# Sequence changes in a minibinder against a nuclear transport factor 2 family protein

The target is a nuclear transport factor 2 family protein.

Target sequence: MDPQDEFLSWAGPALHAAEAALAVGDPSHRIAMWSHRDPVSLFGAVGVSATGWDRLEPTFRRVAARLAGGHDVTVELMASDVVGDMAYTAAVVRFVGTIDGGEPRPFALRATSVFRREDGEWKVIHEHTDFISPDTPTDS

Starting binder sequence: MSESEREELRDFLIKVVEEESDDPESIARARRAIEDLANGNFAFLIYIGEDGNLFLSLFNLDTKKAISFILRPRRRR

Computed backbone of the complex, before any changes:
């Protein structure tokens, strides 16, 4: 199998599963798909900038606790590449749900993820996300 | 993956959705998504979260789009 297709066959479902679970307050898949070997880092859309797994694991649990009711979760990969033991994805994530309570509403964010192959498995080592909102509808 | 293998996998995923969900609307949406995605190149993941939620994630390798379903919401918490 083409290394690009092999990577995407894992990363596509895994990234989506992590986002879908997180949107209902479950950080477990995200915690499992990240590397636990430093250096790792996160620039999260909900105001998180952190380095080191000892800081990131509890951060993922705290972020997950702020999210609820997530549904209609989609991930669209805009770009990706694999070079040796490194890879990246650039994606748009959308969902409906709540952050810190209130009425459910739609959210969209851009997510860049960087991966390192460790012991034959791909692991996330960095993610940068920011919220976006369309100036106009982007249903297409 | 051969067309025959893809068809068998599609049938398996539909069976999983029908056996694991008790919400007719969720079953219909998941079945349609499986039928649409499994006609092309796709990947999937079935994941059980910490709270017992059962997730199905589908990813189309050609369009680079994913969709997910909670097949069985948590009932034990």
């Amino acid at each position: 199998m083409d290394p690009q297709d092999e990577f995407l066959s894992w990363a596509g479902p895994a990234l989506h599963a992590a986002e879908a679970a997180l949107a209902v307050g479950d950080p477990s898949h995200r915690i499992a798909m990240w590397s636990h070997r430093d250096p790792v880092s996160l620039f999260g859309a909900v105001g998180v900038s952190a380095t080191g797994w000892d800081r990131l694991e509890p951060t993922f649990r705290r972020v997950a606790a702020r999210l609820a009711g997530g549904h209609d979760v989609t991930v669209e990969l805009m770009a990706s590449d694999v070079v040796g033991d490194m890879a990246y994805t650039a994606a748009v994530v959308r969902f409906v749900g709540t952050i810190d309570g209130g009425e459910p509403r739609p959210f969209a964010l851009r997510a860049t993820s960087v991966f390192r192959r460790e012991d034959g498995e791909w692991k996330v080592i960095h993610e940068h996300t920011d919220f976006i909102s369309p100036d106009t509808p982007t249903d297409s | 993956m051969s067309e025959s293998e893809r068809e068998e996998l599609r049938d398996f995923l539909i069976k999983v959705v029908e056996e694991e969900s008790d919400d007719p609307e969720s079953i219909a949406r998941a079945r349609r998504a499986i039928e649409d995605l499994a006609n092309g190149n796709f990947a999937f993941l079935i994941y059980i979260g910490e709270d017992g939620n059962l997730f199905l994630s589908l990813f189309n390798l050609d369009t680079k789009k994913a969709i997910s379903f909670i097949l069985r919401p948590r009932r034990r918490r």

All structures and outcomes here come from computational predictions of the interface, not from measurements.

## p.Glu50Asp + p.Phe55Tyr

Predicted binding is weaker than for the starting design, our first reference. Binder Glu50 forms a salt bridge with target Arg61, while binder Phe55 rests on target Ala20, Ala21 and Val24. Aspartate may fall short of the arginine, and a hydroxyl may suit that nonpolar patch poorly, but the mutant cannot be placed reliably.

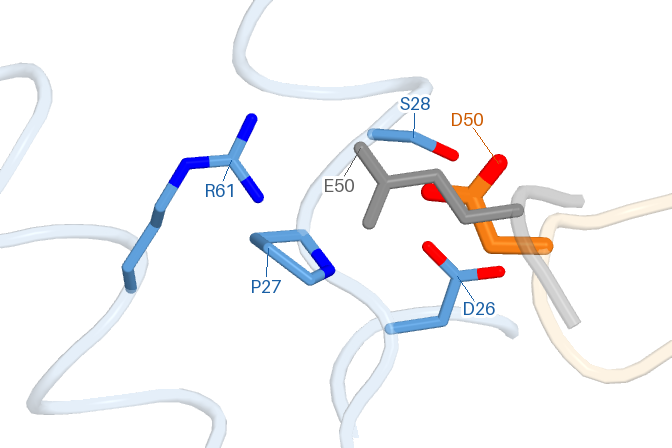
p.Glu50Asp overlaid on the reference pose near target Asp26 and Arg61, with the old side chain gray, the new one orange and target residues blue. Throughout, dashed lines are the polar contacts of just the one model drawn; the text goes by what most predictions agree on, which may be fewer bonds.

## p.Tyr47Phe + p.Glu50Gln

This pair has a negative predicted effect. The binder gives up the Tyr47 hydroxyl, which hydrogen-bonds to target Ser28 and the His29 backbone, and the charge facing target Arg61. Either loss could matter, and no dependable complex emerges.

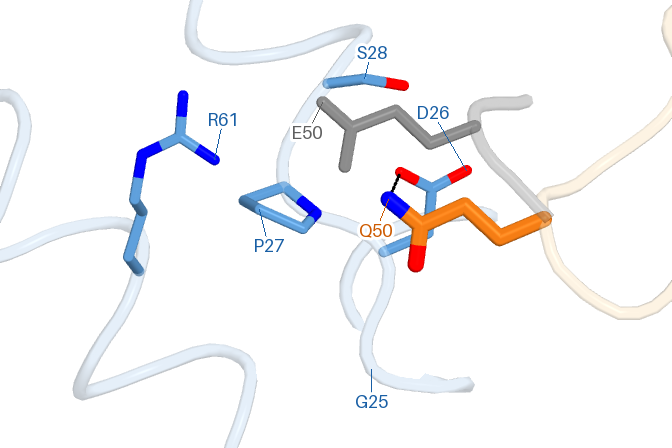
p.Glu50Gln beside target Asp26, Ser28 and Arg61.

## p.Gly49Glu + p.Phe59Val + p.Leu61Pro + p.Ser68Asn

These replacements weaken predicted binding and leave the pose uncertain. Valine probably cannot cover target Gly12, Pro13 and Leu77 as binder Phe59 does, and proline may distort the loop touching target Leu8. Binder Glu49 also puts another acid near target Asp26, while Asn68 adds bulk by target His16.

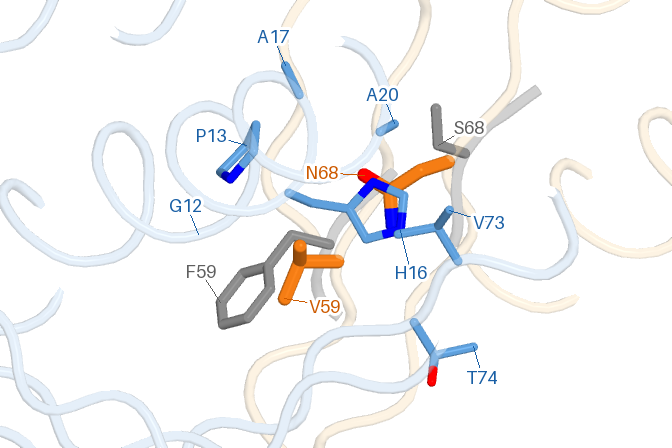
p.Ser68Asn and p.Phe59Val on the reference pose, near target Pro13, His16 and Val73.

## p.Tyr47Ser + p.Phe55Val + p.Ser57Tyr + p.Lys65Glu

The predicted effect is negative. Without a trustworthy pose, the old contacts offer the only clues: the binder loses two interface rings, its small Ser57 becomes bulky against target Pro13 and Ala17, and its position 65 turns acidic beside target Glu76.

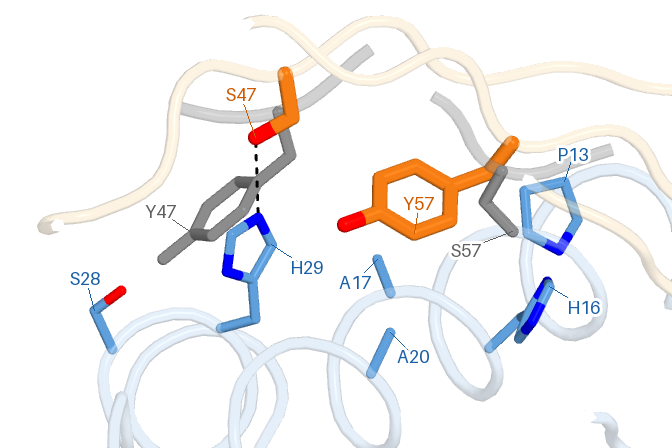
p.Ser57Tyr and p.Tyr47Ser with target Pro13, His16, Ser28 and His29.

## p.Tyr47Phe + p.Lys65Ile

The mutant is predicted to bind more weakly, and its placement is unresolved. Phenylalanine cannot make the hydrogen bonds from binder Tyr47 to target Ser28 and His29, but removing a positive charge next to target Glu76 may contribute too.

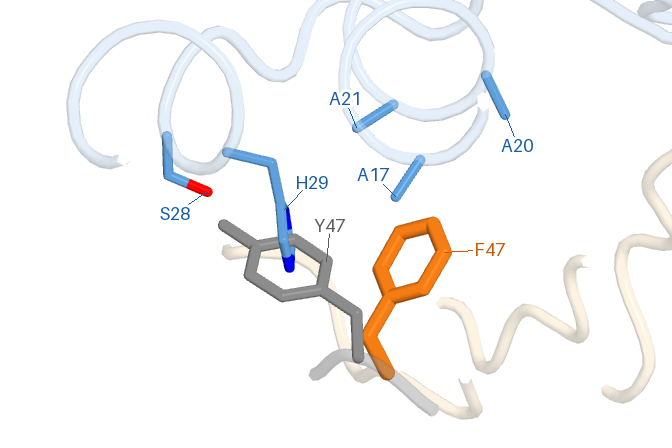
p.Tyr47Phe near target Ser28 and His29.

## p.Phe44Tyr + p.Ser57Glu

Modelled binding weakens, with no convincing arrangement of the chains. Binder Phe44 only grazes target Pro13, whereas Ser57 sits against the target helix at Pro13, His16 and Ala17. Burying a longer, charged side chain there seems the likelier cost.

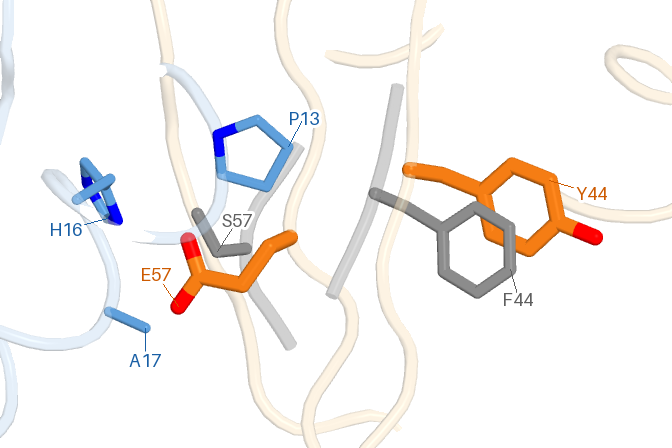
p.Ser57Glu and p.Phe44Tyr by target Pro13, His16 and Ala17.

## p.Asp51Asn + p.Ala66Gly

The predicted effect is strongly positive, and this mutant becomes the reference. Binder Gly66 keeps the backbone hydrogen bond with target Val75 but lacks the methyl that touched target His16. That histidine now bonds to the backbone of binder Leu58 instead of Ser57. Binder Phe59 reaches target Val75 and Leu61 reaches target Asp5, although Lys64 leaves target Leu8.

Removing the methyl plausibly lets the surfaces settle together. Binder Asn51 still only brushes target Asp26, but losing a negative charge there could also help.

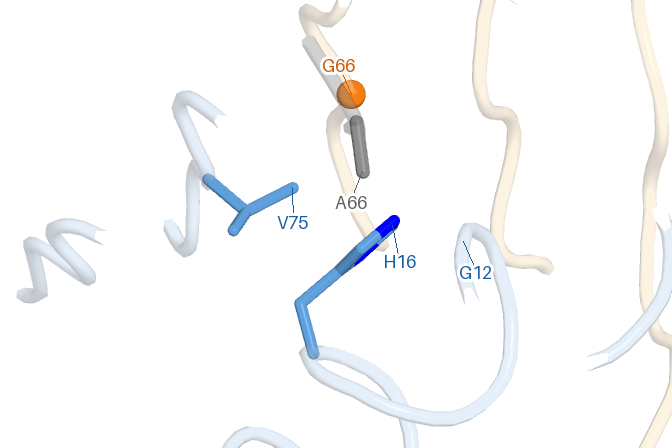
p.Ala66Gly with target Gly12, His16 and Val75.

## p.Leu45Trp + p.Phe55Tyr + p.Leu61Tyr + p.Gly66Leu

Predicted binding is much weaker. Every replacement adds bulk, including tryptophan against target Pro13 and His29, tyrosine by target Leu8, and leucine where the binder pairs with target Val75. Crowding is a reasonable guess, though there is no reliable pose to check.

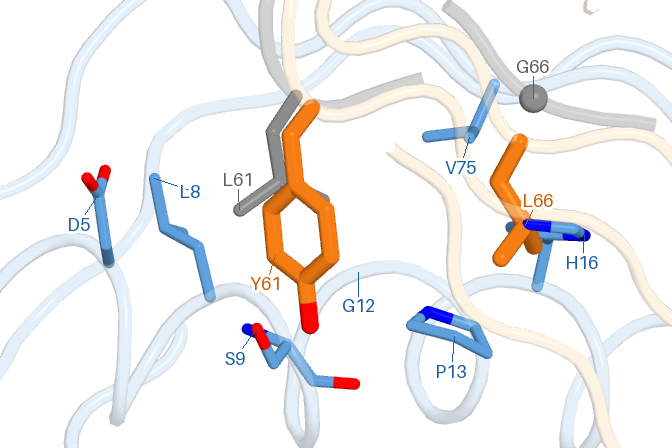
p.Gly66Leu and p.Leu61Tyr on the reference pose, near target Leu8, His16 and Val75.

## p.Asn39Lys + p.Tyr47Arg

Here the predicted effect is negative. Binder Arg47 still touches target His29 but makes none of tyrosine's hydrogen bonds, and the link from binder Leu58 to target His16 disappears. These losses may outweigh new contacts by binder Phe55, Ser57 and Phe59. Binder Lys39 has no lasting contact with the target.

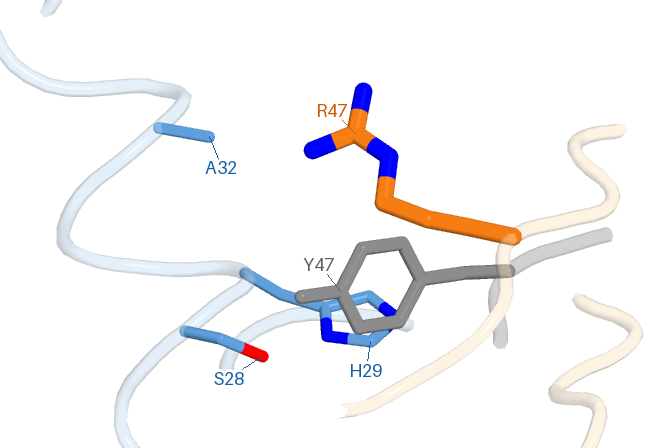
p.Tyr47Arg beside target Ser28, His29 and Ala32.

## p.Arg29Phe + p.Gly49Asn + p.Glu50Lys + p.Asn53Gln

Predicted binding is essentially unchanged, so the reference stays. The binder loses its salt bridges from Arg29 to target Asp72 and from Glu50 to target Arg61, and docks differently, with Phe29 on target Thr74. Because the pose shifts, this says little about the value of either bridge.

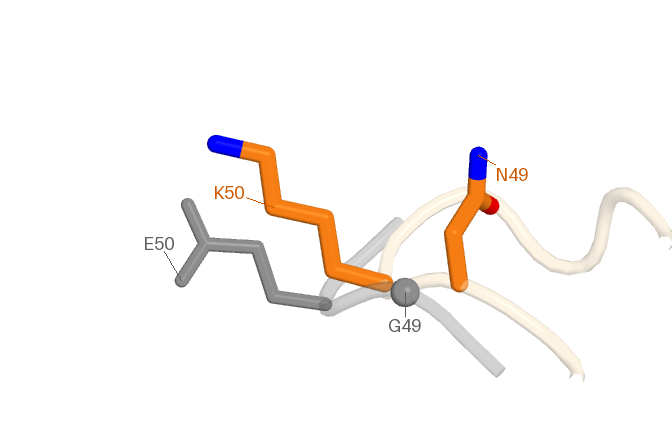
p.Glu50Lys and p.Gly49Asn, with the reference binder overlaid on the mutant's pose.

## p.Ser57Leu + p.Leu61Lys + p.Ser68His + p.Ile70Thr

This set has a large negative predicted effect and yields no credible complex. Both binder serines lie close to the target helix carrying His16, where larger residues probably clash. The other replacements put more polar side chains against target Leu8 and Val24.

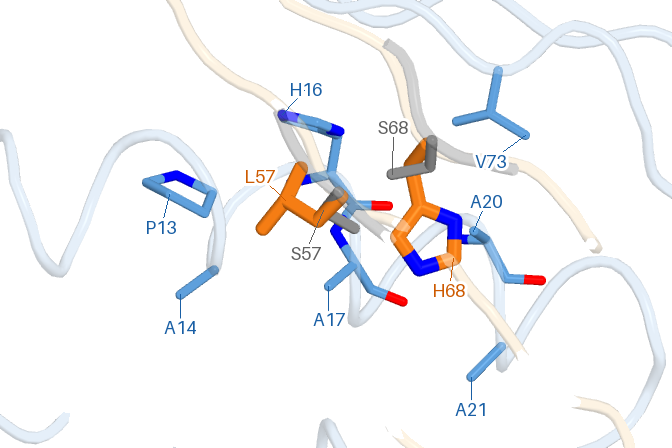
p.Ser68His and p.Ser57Leu on the reference pose, near target His16, Ala17 and Val73.

## p.Glu20Tyr + p.Asn39Lys + p.Ile67Val + p.Ser68Ala

Predicted binding is much stronger, and all four replacements pass into the new reference. Binder Ala68 gives up serine's hydrogen bonds to target His16 but keeps its packing and backbone pairing with target Val73. The histidine now bonds to the binder's Val67 backbone and to Ser57, which also regains its bond to the target Pro13 backbone.

Losing the hydroxyl may free the histidine for better partners. Binder Tyr20 and Lys39 make no persistent target contact, but their contribution cannot be separated out.

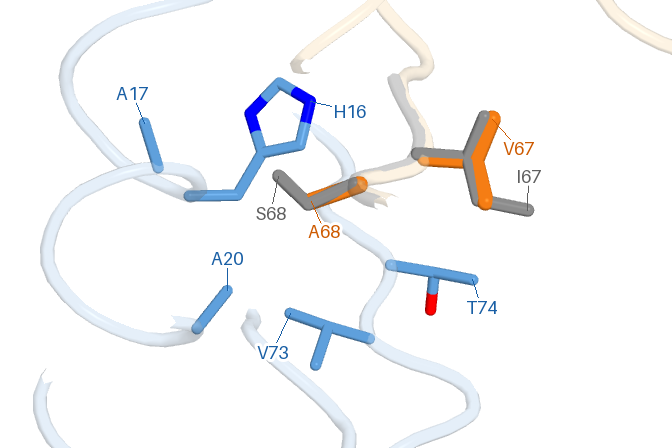
p.Ser68Ala and p.Ile67Val with target His16, Val73 and Thr74.

## p.Tyr47Arg + p.Phe55Tyr

Together these weaken predicted binding. Binder Arg47 hydrogen-bonds to target His29 and the Ser28 backbone, while binder Tyr55 keeps the ring's packing and adds a bond to target Asp26. Binder Glu50 stops packing against that aspartate, but the contacts do not clearly explain the decline.

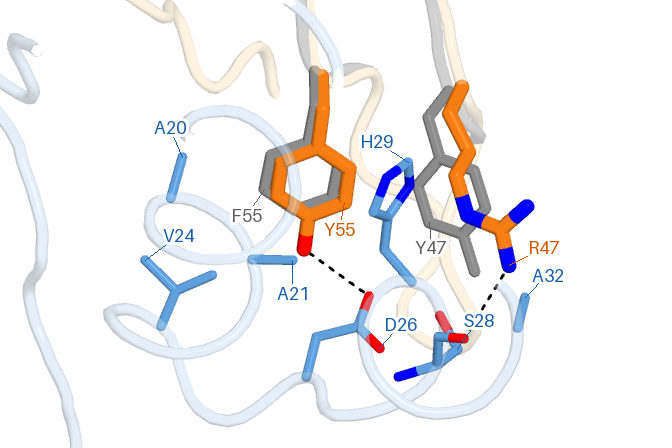
p.Phe55Tyr and p.Tyr47Arg near target Val24, Asp26, Ser28 and His29.

## p.Arg10Lys + p.Tyr47Arg

The predicted effect is neutral, and neither replacement is kept. Binder Lys10 has no stable target contact, while Arg47 hydrogen-bonds to target Ser28 and His29, apparently standing in for tyrosine in this background. That points to binder Tyr55 as the previous mutant's likelier liability.

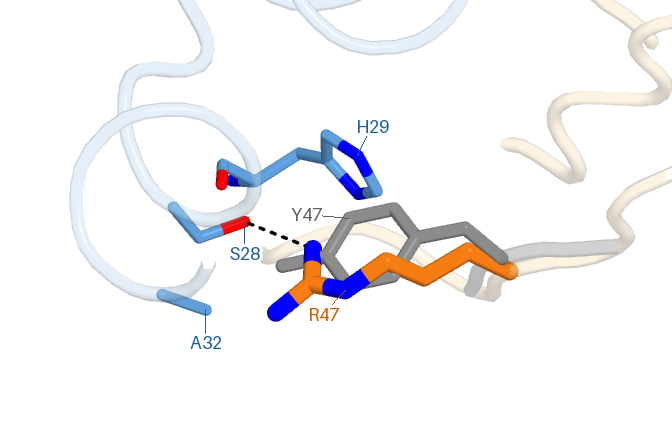
p.Tyr47Arg with target Ser28, His29 and Ala32.

## p.Leu45Met + p.Tyr47His + p.Leu58Ser + p.Phe59Ile

Computed binding is far weaker. Binder Ile59 misses target His16 and Val75, both of which phenylalanine reaches, and binder residues 57 and 58 lose their hydrogen bonds to that histidine. Target His29 loses its contact with binder residue 45 and its backbone bond to residue 47. The interface seems to loosen in both areas.

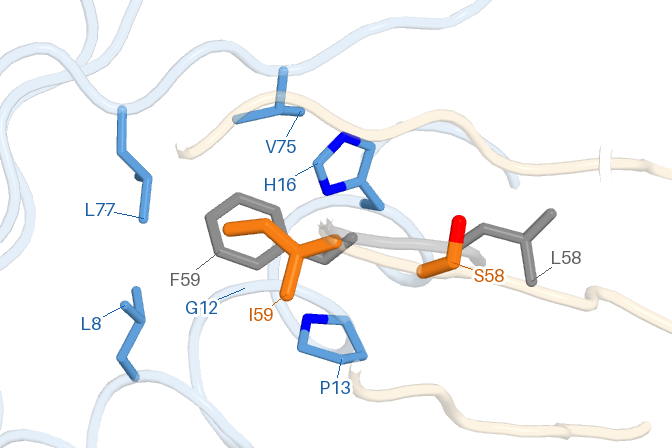
p.Phe59Ile and p.Leu58Ser by target Pro13, His16, Val75 and Leu77.

## p.Glu8Arg + p.Phe55Tyr

The predicted effect is strongly negative. Binder Tyr55 again bonds to target Asp26, while target His16 loses its packing with binder Ser57 and its bond to the Leu58 backbone. Accommodating the hydroxyl may shift the binder's strand. Binder Arg8 does not consistently touch the target, though an indirect effect is possible.

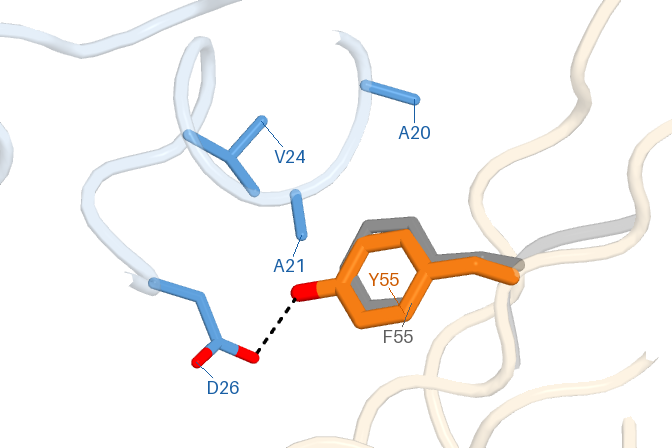
p.Phe55Tyr beside target Ala20, Ala21, Val24 and Asp26.

## The resulting design and what the target favors

The best design carries p.Glu20Tyr + p.Asn39Lys + p.Asp51Asn + p.Ala66Gly + p.Ile67Val + p.Ser68Ala. Its interface is confidently modelled, and its predicted binding is far stronger than at the start.

Final sequence: MSESEREELRDFLIKVVEEYSDDPESIARARRAIEDLAKGNFAFLIYIGENGNLFLSLFNLDTKKGVAFILRPRRRR

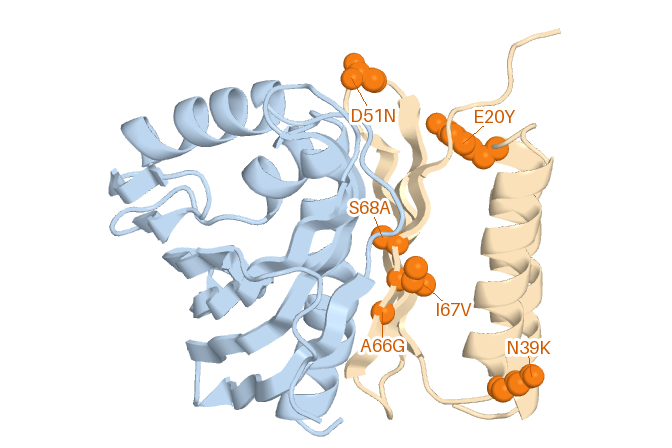
The final complex, with the target pale blue, the binder pale orange and side chains that differ from the start as orange spheres.

The predictions favor a binder strand whose residues 64, 66 and 68 pair with the backbone of target Leu77, Val75 and Val73. Around target His16 they favor small binder residues, Ser57, Gly66 and Ala68, which appear to leave room for hydrogen bonds to the binder backbone.

Nonpolar binder side chains cover the target helix: Leu45 on Pro13 and Ala14, Phe55 on Ala20, Ala21 and Val24, and Leu61 on Leu8, with Phe59 bridging helix and strand. Binder position 47 is best served by hydrogen bonds to target Ser28 and His29, which tyrosine supplies more consistently than arginine. Binder Glu50 pairs with target Arg61, though its importance is unsettled.

The predictions disfavor bulk at binder positions 57, 66 and 68, smaller branched residues at 59, and tyrosine at 55 despite its extra hydrogen bond. Each preference is an inference, since every mutant combines replacements.